Designing a nanobody against a Bacillaceae response regulator receiver domain-containing protein

Target: MNSLTVALIEDEPSHATLMDYHLKQIGVTVHLYTSGQAYLQEMDTFSNQLVIISDQIYAEQITDFVSELEKRSSVPMLIMTTGRQERVQTTTITIEYLHKPFSIHKFRQSVSAFLDDTLITI

Starting nanobody, numbered sequentially like the target: EVQLVESGGGLVQPGGSLRLSCAASGVTTDNNIMGWFRQAPGKGREFVATHPTDDIETRTNYADSVKGRFTISRDNAGNSVYLQMNSLRAEDTAVYYCLFIDLERAEDFDDIIYWGQGTQVTVSS

Co-folded model of the target and the binder:
């Protein structure tokens, strides 16, 4: 399995563009979504190795999103957060947090850490 | 500080063409992304096309809705990006924004992303 797939859920288009560029530089396939609901509707189409989501899309509802995702998948998550972090409760999903503001270097490092065993060369 | 000036918008009939231009000033890096986004009335800003400075083969990207009709190009020496829009449709009506992203700096996203003020494109019979 040489082509790894990442779901990126981000509704701010310039941030999505920057992250998409750097993810593709790492060598992964990227599927972009502008909402968690769009991802949930299409998630069975692809075998993602990581879900990256901004908590600002779901500032009030990130726990509900994880609860729904947990019913259908154990794919790890990287949550990009503004520092008002709530602990999301889960028994099956590995969750890591990336606290805003962060550099693109930190972003690339965080993603690469998740993909380590199937990793594309950085 | 990077400043972006768009031009070339206007009123055109369906099936017509327009060419948008965006000139960047204050650029201190030759490793960047320039591109075009648009915002239709009542909608959010959406991706149209991007062109990194160093990518001639795999990293020019287009939204599916514009593939085959729009072509993005760059003049790296002049730090300018262009969008040739052919076979225009009513659904292409929007304010088109130029984007610049500095790829050399490892700073917060908002410190390396720059937007123009936008140019109106109206496709109307």
């Amino acid at each position: 399995m040489n082509s790894l797939t990442v779901a990126l859920i981000e509704d701010e288009p310039s941030h999505a563009t920057l992250m998409d560029y750097h993810l593709k530089q790492i060598g992964v396939t990227v599927h972009l979504y502008t909402s968690g609901q769009a991802y949930l509707q299409e998630m069975d189409t692809f075998s993602n190795q990581l879900v990256i989501i901004s908590d600002q899309i779901y500032a009030e509802q990130i726990t509900d999103f994880v609860s729904e995702l947990e019913k259908r998948s154990s794919v790890p998550m990287l949550i990009m957060t503004t520092g008002r972090q709530e602990r999301v409760q889960t028994t099956t999903i590995t969750i890591e947090y990336l606290h805003k503001p962060f550099s693109i270097h930190k972003f690339r490092q965080s993603v690469s850490a998740f993909l380590d065993d199937t990793l594309i060369t950085i | 500080e990077v400043q972006l000036v768009e031009s070339g918008g206007g009123l055109v009939q369906p099936g017509g063409s327009l060419r948008l231009s965006c000139a960047a000033s204050g650029v201190t890096t030759d490793n960047n992304i320039m591109g075009w986004f648009r915002q239709a009335p009542g909608k959010g800003r959406e991706f149209v096309a991007t062109h990194p400075t160093d990518d001639i083969e795999t990293r020019t990207n287009y939204a599916d809705s514009v593939k085959g009709r729009f072509t993005i190009s760059r003049d790296n020496a002049g730090n300018s990006v262009y969008l040739q829009m052919n076979s225009l449709r009513a659904e292409d009506t929007a304010v088109y924004y130029c984007l610049f992203i500095d790829l050399e700096r490892a700073e917060d996203f908002d410190d390396i992303i720059y937007w123009g003020q936008g140019t109106q494109v109206t496709v109307s019979s």

All structures and binding effects here come from computed models of the complex, not from measurements.

What consequence do L99→K, L103→Q, D108→K and I112→N have for the nanobody's binding? Result: predicted binding becomes far weaker. In the starting design, L103 rests against target Y21, I112 against target L18 and D108 against target P101, while L99 grazes the surface. The variant cannot be placed reliably, perhaps because polar side chains now face hydrophobic partners.

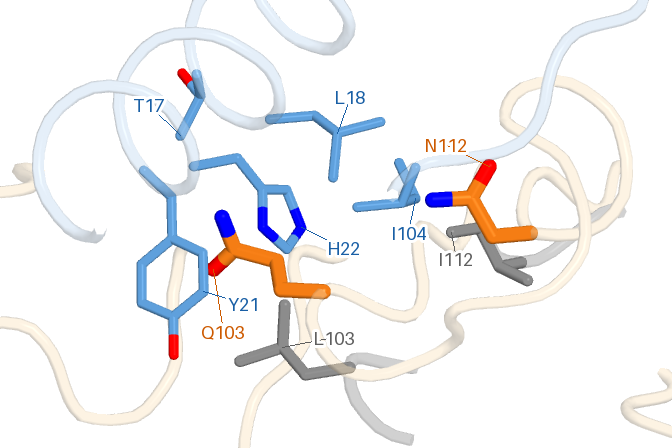
L103→Q and I112→N near target L18 and Y21, with old side chains gray, new ones orange and target residues blue. These views use one predicted model apiece and draw its polar contacts as dashes; the description keeps to bonds found in a majority of the models.

Could E107→D and D108→Y cost the binder some of its grip? Result: no, the modelled grip tightens, and this variant becomes the incumbent. Binder position 107 still only brushes target S103 and I104. At 108, aspartate met target P101, whereas tyrosine also reaches F102. A broad ring plausibly suits these nonpolar residues, though the two changes are not separated.

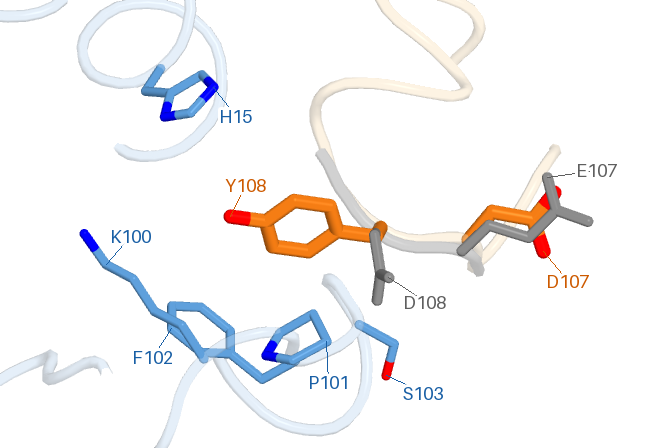
D108→Y and E107→D beside target P101, F102 and S103.

Suppose I33→V, R59→L, L103→F and R105→V were introduced. What would happen to binding? Result: it is predicted to weaken sharply. The incumbent's I33 and L103 both lean on target Y21, while the arginines make only glancing contact. No dependable complex emerges, so a disturbed fit around Y21 is only a guess.

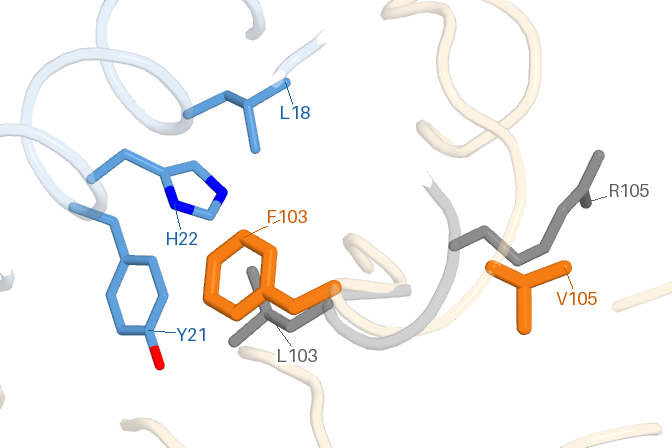
L103→F and R105→V with target L18, Y21 and H22.

Is binding preserved in the variant with I33→M and L103→A? Result: no, the models show it greatly reduced, with no trustworthy placement. Both original side chains touch target Y21. Alanine may be too short to cover that ring, but the methionine could also contribute.

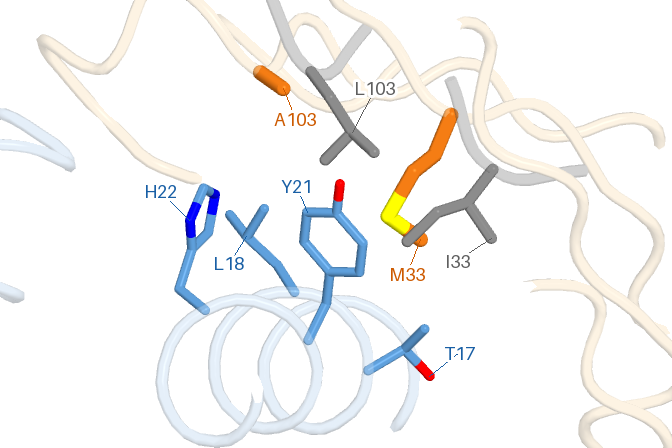
L103→A and I33→M near target T17, L18 and Y21.

How would binding shift if the binder took on L99→E, Y108→S, F109→L and I113→V? Result: it is expected to weaken greatly. In the incumbent, Y108 covers target P101 and F102, F109 nestles among target H15, L18, M19, F102 and I104, and I113 meets target S14. Shrinking all three while adding a charge at 99 may be too much at once, but the new arrangement is too uncertain to tell.

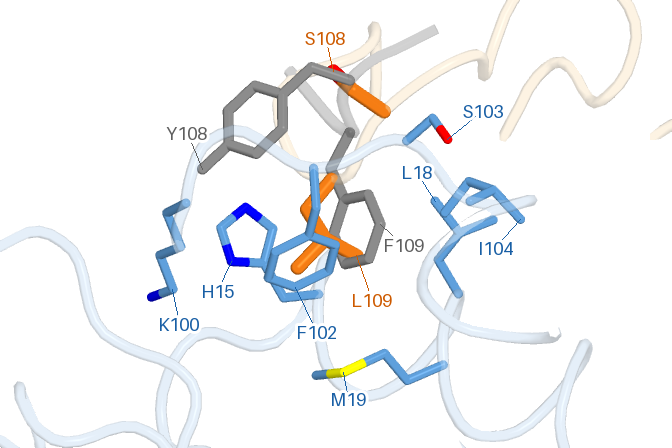
F109→L and Y108→S among target H15, L18, M19, F102 and I104.

What do A106→I and Y108→N do to binding? Result: computed binding becomes much weaker. Isoleucine settles against target H105, which alanine only skimmed. Asparagine keeps the contact with target P101 but trades the ring's packing on F102 for a hydrogen bond to its backbone. That may be a poor substitute for nonpolar coverage, although the isoleucine cannot be cleared.

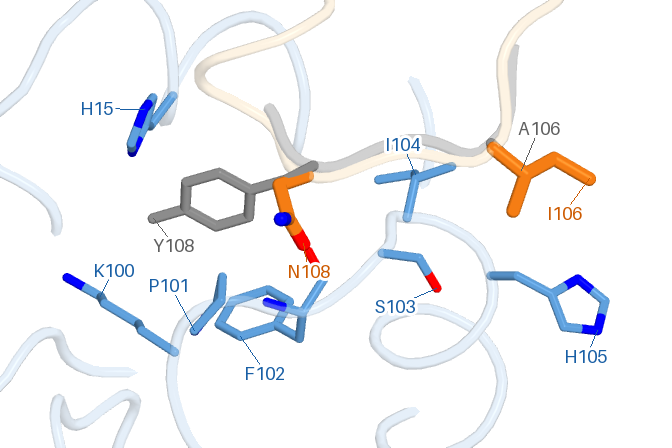
Y108→N and A106→I along target P101, F102 and H105.

Could D107→T and D110→E loosen the binder's hold? Result: no, the predicted hold stays about as before, and the incumbent remains. The backbone of T107 gains a hydrogen bond to the backbone of target I104. Meanwhile, the longer E110 loses aspartate's hydrogen bond to target H15 and merely grazes P101. Gain and loss may cancel, helped by a little new packing elsewhere.

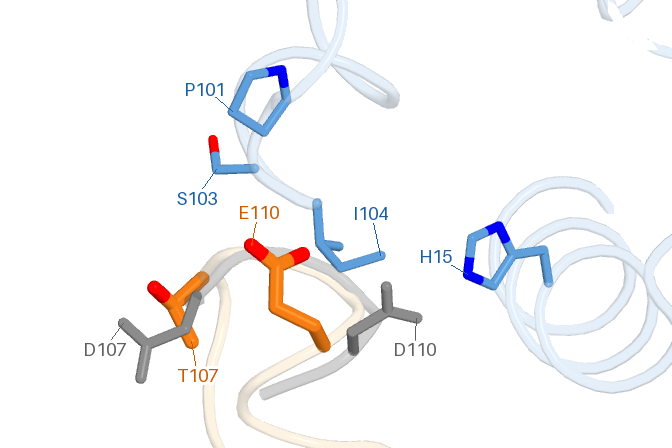
D107→T and D110→E near target H15, P101 and I104.

Suppose the binder carried L103→Y and D110→E. What then? Result: modelled binding would fall steeply, leaving no credible complex. The changes replace the leucine on target Y21 and the aspartate bonded to target H15. Since E110 was tolerated alongside T107, suspicion falls on the tyrosine, which may be too bulky here.

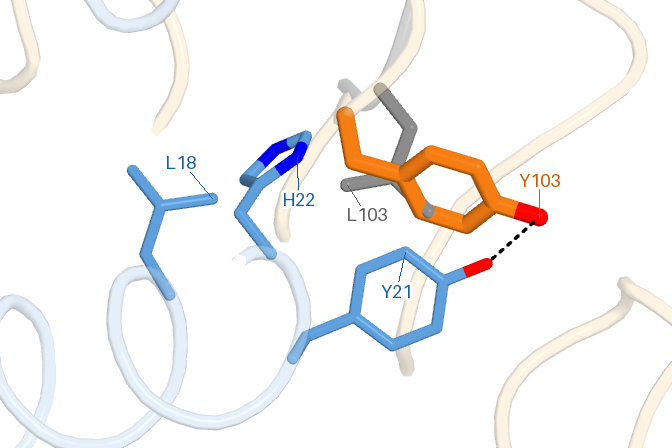
L103→Y beside target L18, Y21 and H22.

Does binding survive intact with T50→A and F109→P? Result: no, it is predicted to be reduced. Binder position 50 hardly touches target T17 either way. Proline at 109 retains target H15, L18 and I104 but gives up M19 and F102. It probably fills this hydrophobic site less fully, and may also constrain the CDR3 loop.

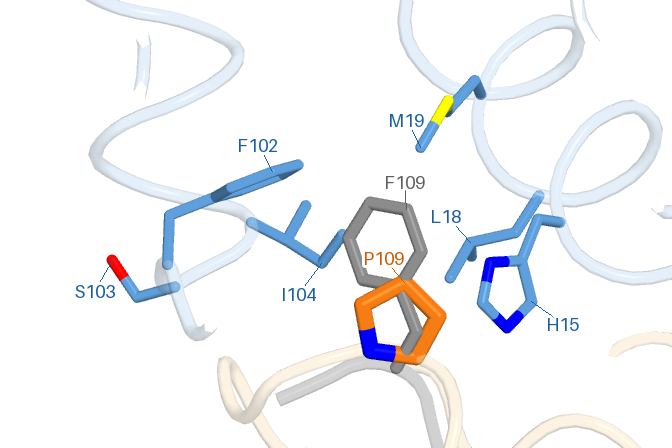
F109→P facing target H15, L18, M19, F102 and I104.

How would binding respond to D54→E, R59→L, L99→F and I113→L? Result: the prediction is a large loss. The incumbent's D54 and R59 lie lightly against target Y21 and Q25, while L99 skims target S14 and I113 packs against it. Crowding near S14 is conceivable, but without a reliable model the contacts cannot explain the result.

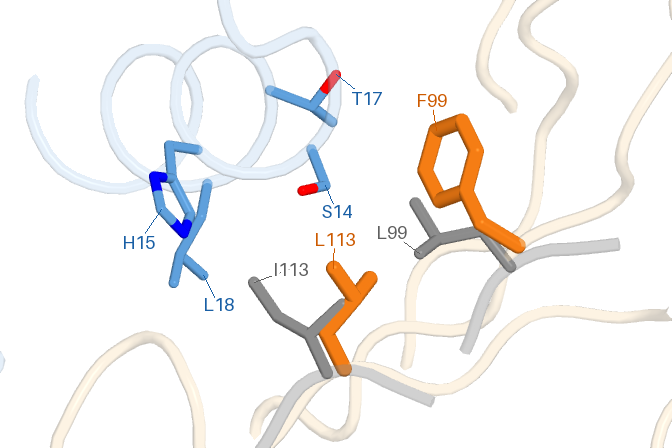
I113→L and L99→F near target S14, H15, T17 and L18.

What consequence do I56→R and A106→D have? Result: predicted binding becomes stronger, making this the new incumbent. Binder position 56 has no consistent target contact before or after. Where alanine made faint contact, D106 now packs against target H105 and hydrogen-bonds to the backbone of I104 and H105. A short carboxylate is well suited to exposed backbone NH groups, making it the likelier contributor, though it is not tested alone.

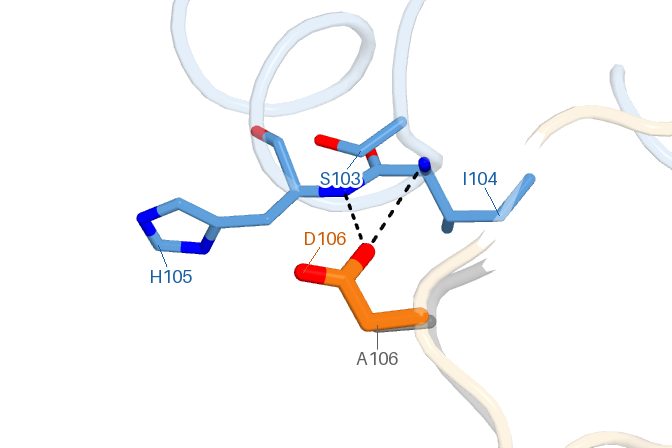
A106→D beside target S103, I104 and H105.

Could N31→K, P52→I, F109→L and I112→L cost the binder some grip? Result: no, the computed grip tightens, and all four changes are carried forward. K31 newly brushes target Y21, and I52 packs there as proline did. L109 keeps the phenylalanine's partners, so this site evidently does not require an aromatic ring. L112 holds target L18 but lets go of I104.

Elsewhere, binder I33 shifts from target Y21 to T17, binder I101 regains T17, and binder D106 loses its bond to target I104. The contacts do not single out a cause for the gain.

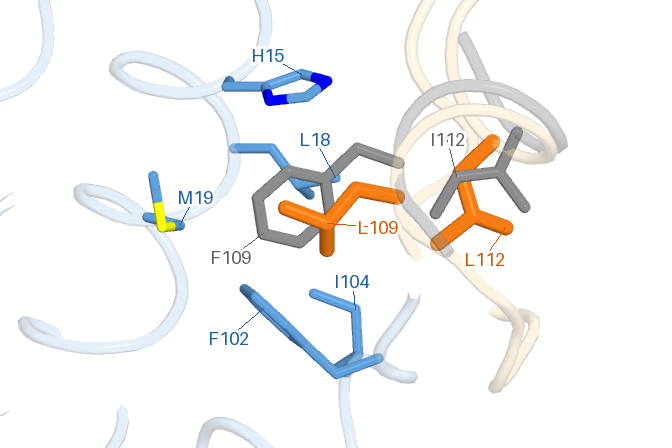
F109→L and I112→L against target H15, L18, M19, F102 and I104.

Suppose I33→M and L103→D were introduced. How would binding fare? Result: it is expected to weaken drastically. M33 keeps target T17 and adds Y21, while D103 still touches target Y21 and forms hydrogen bonds to it and H22. More contacts need not help: stripping water from a carboxylate where leucine sat may cost more than the bonds repay. The methionine, shared with an earlier losing variant, is also a suspect.

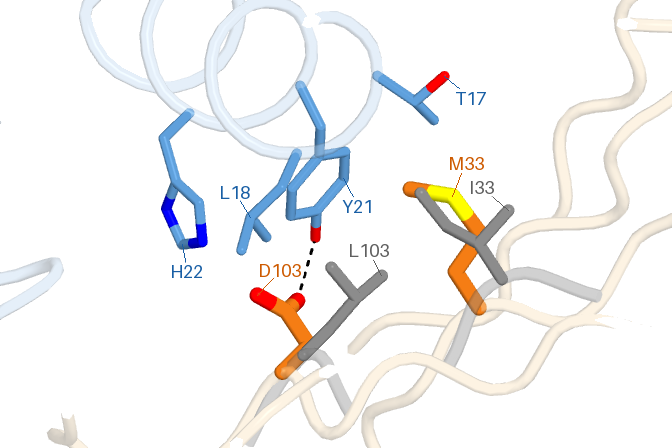
L103→D and I33→M near target T17, Y21 and H22.

Is binding preserved with D54→S, L99→A, D110→E and I113→F? Result: no, modelled binding is reduced. The incumbent's hydrogen bonds from D54 to target Y21 and from D110 to target H15 both disappear, and A99 no longer reaches target S14. F113 adds target H15 to its contacts with S14 and L18, but the scattered losses, including binder L109's contact with target L18, seem to outweigh the gains.

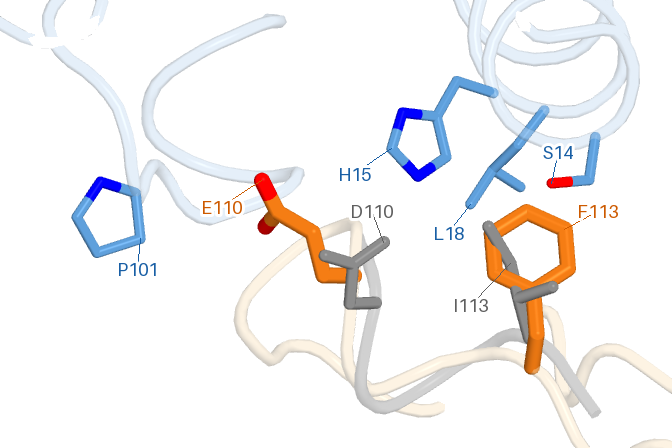
I113→F and D110→E near target S14, H15, L18 and P101.

How would binding shift if the binder took on D54→I and L109→F? Result: it is predicted to weaken, so the incumbent stays. Isoleucine packs against target Y21 but cannot make aspartate's hydrogen bond. Phenylalanine keeps the leucine's partners and also reaches target F107. The lost bond is a plausible cause, though the larger ring may also fit this version of the loop less comfortably.

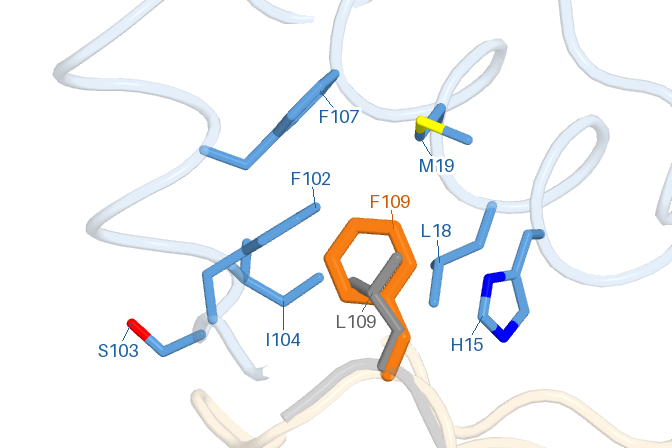
L109→F among target L18, M19, F102, I104 and F107.

The best design overall carries N31→K, P52→I, I56→R, A106→D, E107→D, D108→Y, F109→L and I112→L. It is predicted to bind far better than the starting nanobody, and its interface is modelled with confidence.

Final sequence: EVQLVESGGGLVQPGGSLRLSCAASGVTTDKNIMGWFRQAPGKGREFVATHITDDRETRTNYADSVKGRFTISRDNAGNSVYLQMNSLRAEDTAVYYCLFIDLERDDYLDDLIYWGQGTQVTVSS

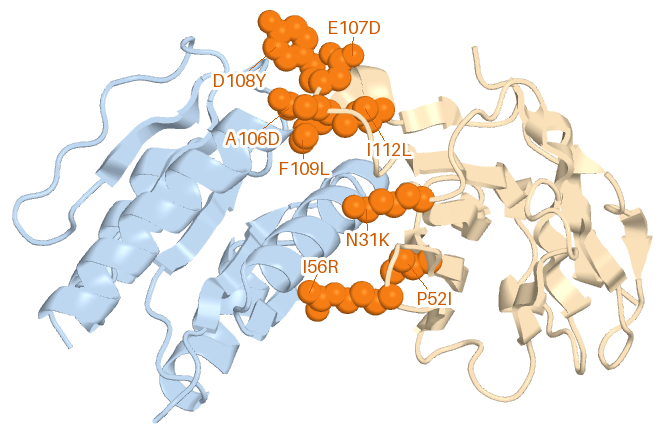
The final complex, with the target pale blue, the binder pale orange and side chains that differ from the start as orange spheres.

What does this target want from a binder? The predictions favor a hydrophobic core supplied mainly by CDR3. Binder position 109 takes leucine or phenylalanine into the site formed by target H15, L18, M19, F102 and I104. Tyrosine at 108 covers target P101 to S103, and leucine at 103 and isoleucine at 52 meet target Y21. Aliphatic residues at 33, 99, 101, 112 and 113 line the helix bearing target S14, T17 and L18, flanked by the framework's F37 and W115.

Around that core, the models favor short aspartates: binder D54 bonding to target Y21, D106 to the backbone of target H105, and D110 to target H15. They argue against replacing binder L103, a small polar residue at 108, proline at 109 and charge at 99. Every variant combines changes, so these preferences remain inferences.